# Substitutions in a minibinder against an enterococcal YokE-like protein

The target was a YokE-like PH domain-containing protein from Enterococcus, possibly a single domain of it.

Target sequence: MNTSMELYRFSKKYQINYNANEKKGTELFERFLSVYPKVNFNFAFIGFHQYQSFKNHEGMTAYGISGNMLYAVSRKDSYEYNLYRCKSMTGQKKMNGIYLTLEFEKETVVINLGFANGDVVLASLKQSSGKS

Starting minibinder sequence: MSEEITEEGLEELREESLERLEKRPEVTLESIFNVVFEAAKEAAPDDDDDDIFPIVLEVTDEGFFERLRRRLRRR

All structures here were computed, and every binding outcome is a prediction drawn from a modeled interface rather than a measurement.

1. The first candidate changed the binder's Leu29 to Asp, Glu30 to Gln and Leu57 to Pro. According to the prediction, it bound far worse than the starting design, which remained the incumbent. The model could not place it reliably on the target. Both leucines had lain against target Phe115, and Leu57, in helix 3, had also touched target Tyr51 and Gly114 and hydrogen-bonded through its backbone to Asn96. A charge beside an aromatic ring and a proline within a helix were both plausible liabilities.

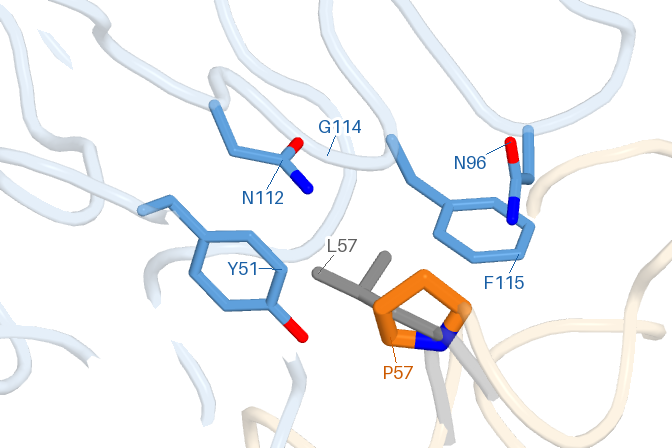
Leu57 to Pro, overlaid on the earlier design's pose near target Tyr51, Asn96 and Phe115, with the old side chain gray, the new one orange and target residues blue. Dashes in these pictures mark polar contacts in a single prediction; the text counts only contacts that most of the models share.

2. With Phe37 changed to Trp, Phe53 to Gln and Phe65 to Tyr, predicted affinity was far lower than the incumbent's. No dependable complex emerged. Phe53 had rested on target Phe48 and Met60, and Phe65 on target Met95 and Asn96, so added polarity at either site may have been costly. Phe37 had no regular target contact, but a larger ring there could have disturbed helix 2.

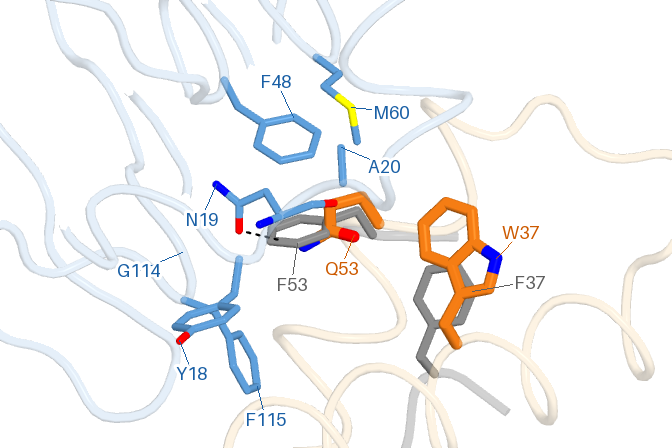
Phe53 to Gln and Phe37 to Trp, with target Tyr18, Phe48, Met60 and Phe115.

3. As far as modeled binding went, Ile5 to Leu together with Glu58 to Arg was severely detrimental. The binding mode became uncertain. Ile5, in a loop, and Glu58, in helix 3, had both leaned on target Phe54. Either the altered branching or the charge reversal might have upset that fit.

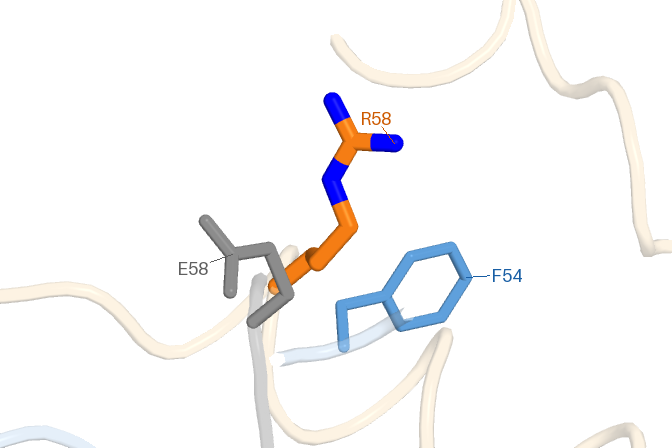
Glu58 to Arg beside target Phe54.

4. The candidate with Glu30 changed to Lys was predicted to bind better, and became the incumbent. Glu30, in helix 2, had made no lasting contact, and the lysine only grazed target Ile16 and Asn17. So slight a contact hardly explained the gain, though removing the negative charge may have helped.

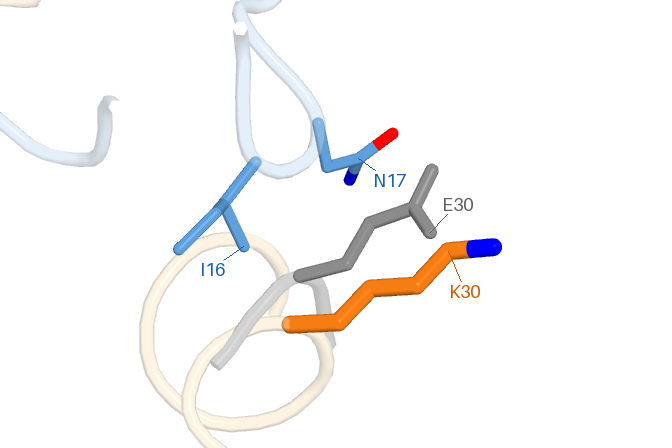
Glu30 to Lys near target Ile16 and Asn17.

5. For Leu29 to Trp, computed affinity was lower than the incumbent's. The indole kept the leucine's contact with target Phe115, reached Ala116 and hydrogen-bonded to the backbone of Met95. Meanwhile the binder's Val56 lost touch with Phe115. The larger ring may have displaced neighboring packing at a cost that its own contacts did not repay.

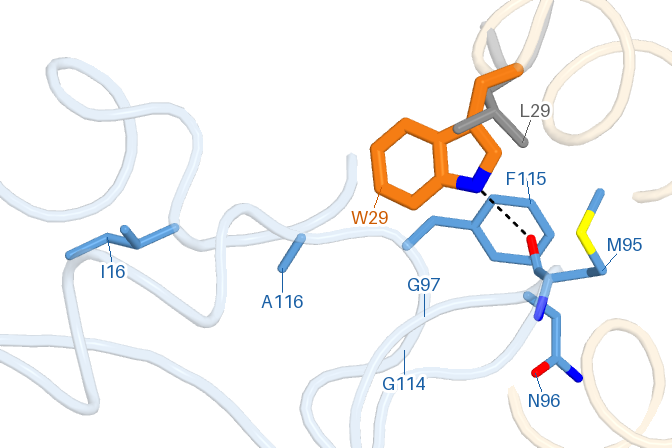
Leu29 to Trp among target Met95, Phe115 and Ala116.

6. Leu29 to Trp, now combined with Lys30 to Gln and Phe53 to Ile, was beneficial for predicted binding, and all three were carried forward. Trp29 lay against target Ile16, Phe115 and Ala116, while Gln30 met target Asn17 and hydrogen-bonded to its backbone. Ile53 kept the contacts Phe53 had in the incumbent with target Tyr18 and Phe48, but gave up Gly114 and Phe115. The binder's Ile32 gained target Phe115 and its Phe33 gained Ile16 and Tyr18, although Val56 left Phe115 and Leu57 left Tyr51. Since tryptophan alone had been unfavorable, its setting evidently mattered. Perhaps the smaller residue at 53 let helix 2 settle closer, but its share could not be separated from that of Gln30.

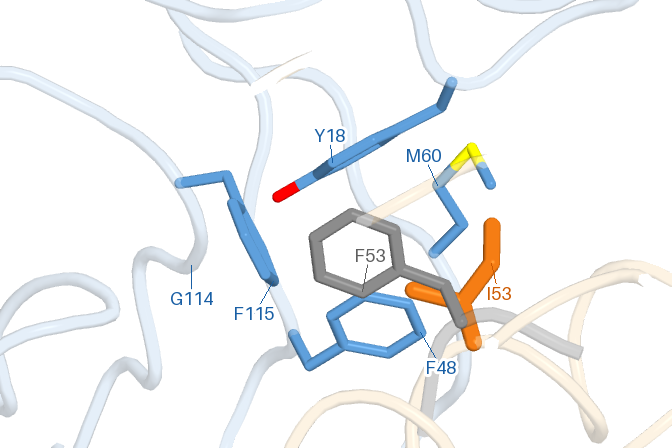
Phe53 to Ile, with target Tyr18, Phe48, Gly114 and Phe115.

7. Changing Glu4 to Met, Gln30 to Leu and Phe33 to Trp gave a candidate predicted to bind far worse than the incumbent. Leu30 touched target Tyr18, but its side chain could not supply the hydrogen bond to Asn17. Trp33 retained target Tyr18 and Phe115 while trading Ile16 for Asn19. The binder's Ile32 lost Phe115 and its Ile53 lost Tyr18, suggesting that the nonpolar cluster had been pried apart. Position 4 lost only a faint contact with target Lys55.

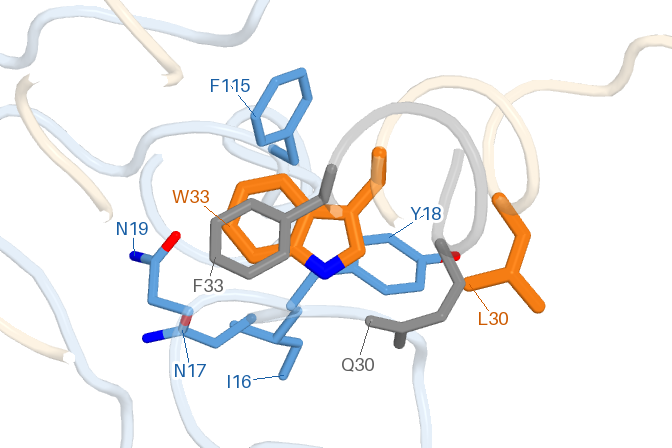
Phe33 to Trp and Gln30 to Leu, with target Ile16, Asn17, Tyr18, Asn19 and Phe115.

8. With Phe33 changed to Tyr, Glu58 to Asp and Glu62 to Ile, expected affinity fell below the incumbent's. Tyr33 held target Phe115 but lost Ile16 and Tyr18. Ile62, in helix 4, merely brushed target Met95, whose backbone the glutamate had hydrogen-bonded. Asp58 added hydrogen bonds to target Tyr51 and the backbone of Phe54, but these apparently did not offset the losses.

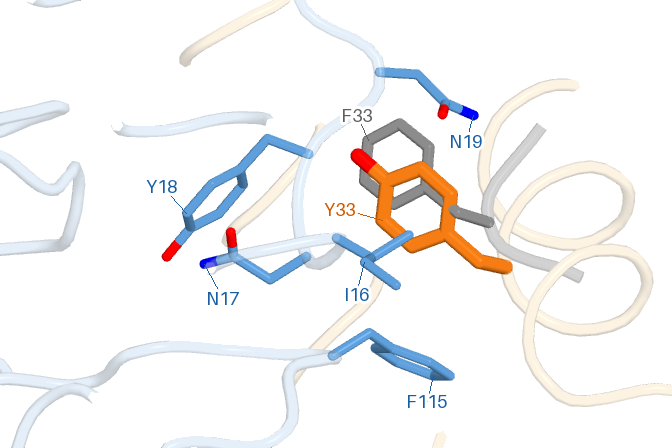
Phe33 to Tyr near target Ile16, Tyr18 and Phe115.

9. In terms of modeled binding, Ala44 to Leu with Glu62 to Asp was beneficial, and this candidate became the incumbent. Loop position 44 had no persistent target contact before or after. Asp62 preserved both the packing on target Met95 and the hydrogen bond to its backbone, and the binder's Trp29 gained target Asn96. A shorter, less flexible carboxylate side chain may hold that bond more cheaply, but an indirect effect of Leu44 was also possible.

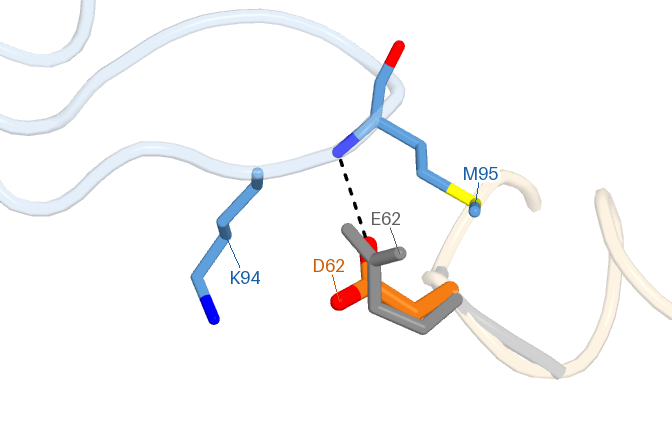
Glu62 to Asp beside target Lys94 and Met95.

10. According to the prediction, the Asp50 to Tyr candidate bound about as well as the incumbent, which was retained. The aspartate, in helix 3, had only skimmed target Met60 and Arg75. The tyrosine settled against Met60, and the binder's Asp49 regained a salt bridge to target Lys24. That these additions brought no clear benefit suggested a tolerant rim of the interface.

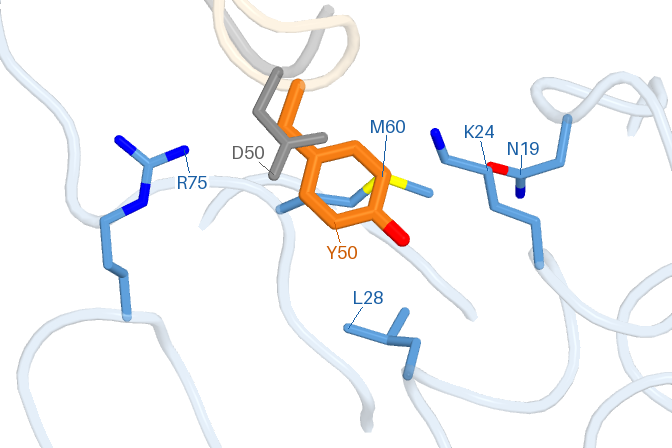
Asp50 to Tyr, with target Lys24, Met60 and Arg75.

11. For Trp29 to Gln with Ile53 to Phe, predicted affinity was lower than the incumbent's. Gln29 still hydrogen-bonded to the backbone of target Met95 and touched Phe115, but no longer covered Asn96 or Ala116. Phe53 added target Gly114, while the binder's Ile32 lost target Phe115 and its Leu57 lost Phe48. The hydrogen bond seemed insufficient without the broad indole, although the bulkier residue at 53 may have shared the blame.

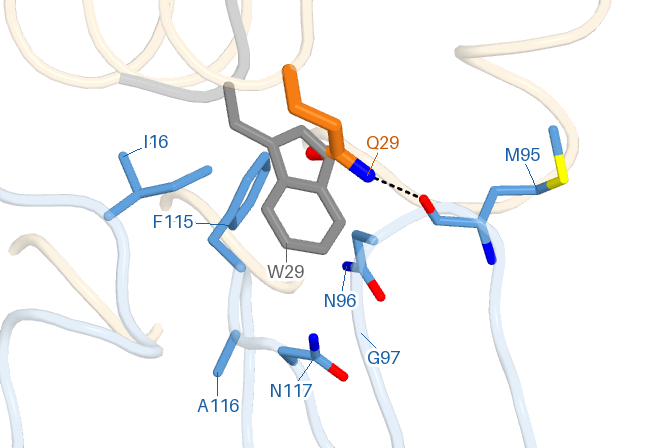
Trp29 to Gln among target Met95, Asn96, Phe115 and Ala116.

12. Phe65 to Gln was detrimental to computed binding. From helix 4 the phenyl ring had spanned target Met95, Asn96 and Phe115, whereas glutamine reached only Met95. As the sole substitution, it gave direct evidence for the phenylalanine, whose flat nonpolar face probably covered this patch better than a flexible amide could.

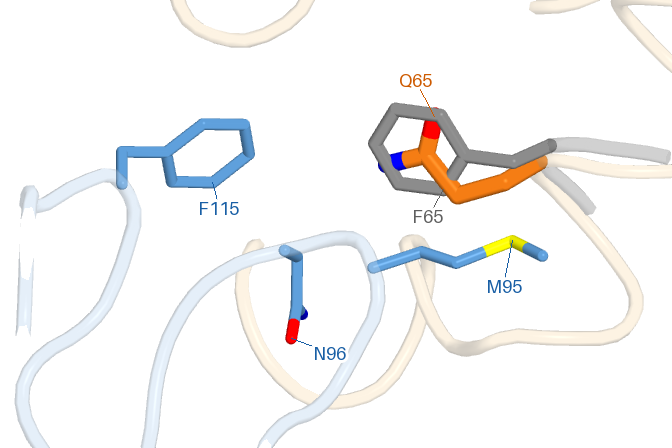
Phe65 to Gln, with target Met95, Asn96 and Phe115.

13. The candidate changing Trp29 to Asp, Ser31 to Asp and Asp62 to Glu was predicted to bind far worse than the incumbent. None of the new residues kept steady contact with the target. The packing of Trp29 vanished, as did the hydrogen bonds from positions 29 and 62 to the backbone of target Met95. Glu62 had made its bond in earlier designs, so the added charges on helix 2 were the likelier cause.

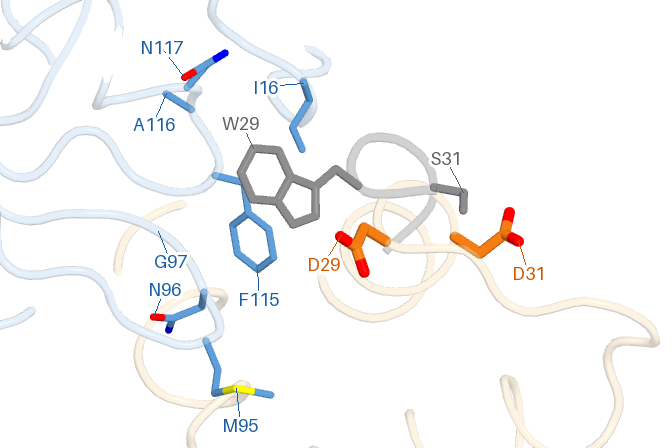
Trp29 to Asp and Ser31 to Asp, with target Met95, Asn96, Phe115 and Ala116.

14. With Glu3 changed to Phe, Gln30 to Ser and Ile55 to Tyr, modeled affinity was far below the incumbent's. Position 3 stayed clear of the target, and Tyr55 touched target Phe54 as the isoleucine had. Ser30, presumably too short, lost target Ile16 and Asn17. The binder's Trp29 still touched target Met95, but lost its hydrogen bond there along with Asn96 and Ala116. Helix 2 appeared to have slipped, though no single substitution could be held responsible.

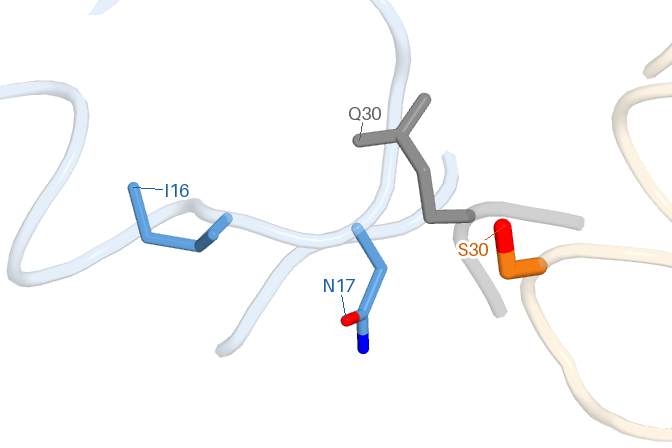
Gln30 to Ser near target Ile16 and Asn17.

15. As far as predicted binding went, Glu58 to Ala with Phe65 to Asn was strongly detrimental. Ala58 still touched target Phe54. Asn65, like the earlier glutamine, kept target Met95 but lost Asn96 and Phe115, and the binder's Asp62 ceased to pack against Met95. This agreed with a need for the ring at 65, although truncating Glu58 may have deepened the loss.

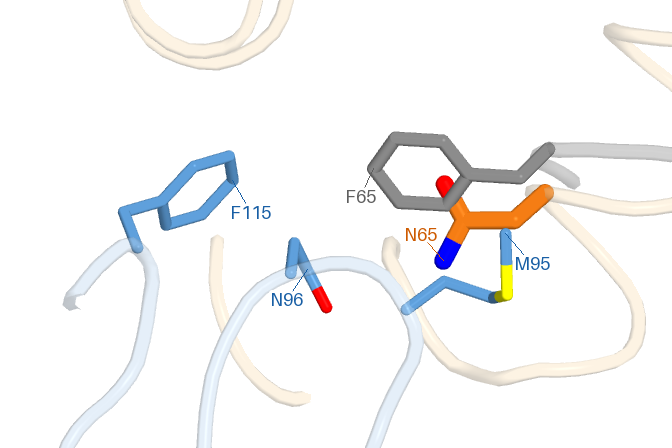
Phe65 to Asn, with target Met95, Asn96 and Phe115.

16. Changing Pro54 to Ser, Thr60 to Trp and Arg69 to Met gave a candidate expected to bind far worse than the incumbent. It had no trustworthy docked arrangement. Pro54 had nestled among target Phe48, Phe54 and His57, aromatic partners well suited to a proline ring. Loop residue Thr60 had touched target Phe115 and hydrogen-bonded to Asn96 through both backbone and side chain, a fit that tryptophan was unlikely to reproduce. Arg69 had been only marginally in contact with target Met95.

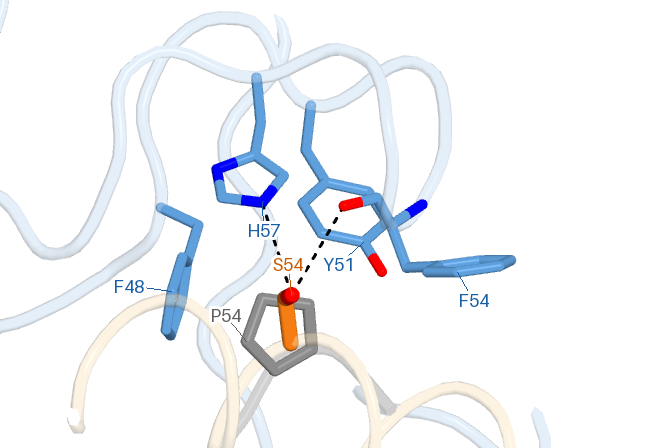
Pro54 to Ser among target Phe48, Tyr51, Phe54 and His57.

17. For Trp29 to Phe with Ile55 to Glu, predicted affinity was far lower than the incumbent's. The model settled on no convincing complex. Phenylalanine lacked the indole NH that could bond to the backbone of target Met95, and glutamate put a charge where Ile55 had lain against target Phe54. Either could have contributed.

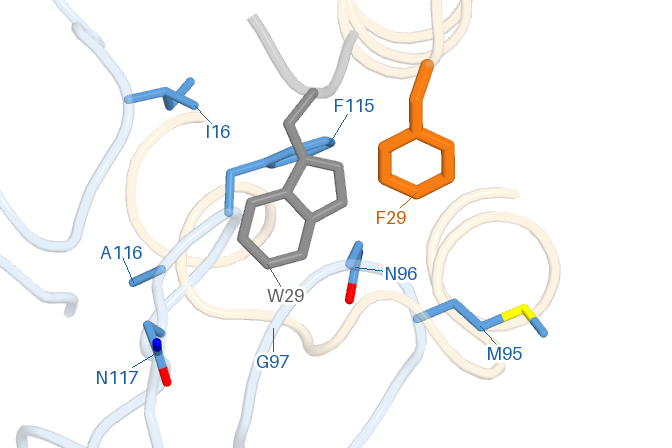
Trp29 to Phe, overlaid on the earlier design's pose near target Met95, Asn96, Phe115 and Ala116.

The best design overall was candidate 9, with a confidently modeled interface and far better predicted binding than the start. It carried the net substitutions Leu29 to Trp, Glu30 to Gln, Ala44 to Leu, Phe53 to Ile and Glu62 to Asp.

Final sequence: MSEEITEEGLEELREESLERLEKRPEVTWQSIFNVVFEAAKEALPDDDDDDIIPIVLEVTDDGFFERLRRRLRRR

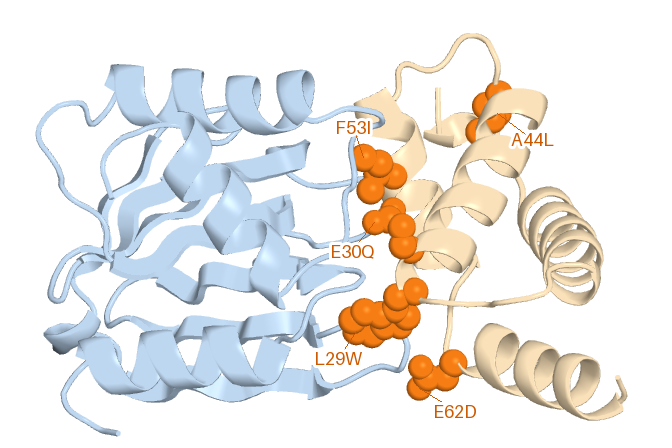
The whole final complex, with the target pale blue, the binder pale orange and the side chains that differ from the start as orange spheres.

The predictions favored nonpolar cover around target Phe115, supplied by the binder's Trp29, Ile32, Phe33, Leu57 and Phe65. Trp29 was favored in company with Gln30 and Ile53, but not on its own. Along target Tyr18, Phe48, Phe54 and His57, the favored design placed compact nonpolar side chains, Ile53, Pro54 and Ile55, with Ile5, Leu10 and Glu58 also resting on Phe54.

The favored polar contacts ran from the binder's Gln30 to the backbone of target Asn17, from Trp29 and Asp62 to the backbone of target Met95, and from Thr60 and the Leu57 backbone to target Asn96. The binder's Asp48 and Asp51 paired with target Arg75, while salt bridges to target Lys24 came and went without tracking the outcome, and binder position 50 accepted either aspartate or tyrosine.

The predictions argued most directly against an amide in place of the binder's Phe65. Less certainly, because the substitutions came in groups, they disfavored a negative charge at 29 or 55, a larger ring at 33, leucine or serine at 30, and the replacement of Pro54, Leu57 or Thr60. Added contacts were no guarantee of better predicted binding when neighboring packing was lost.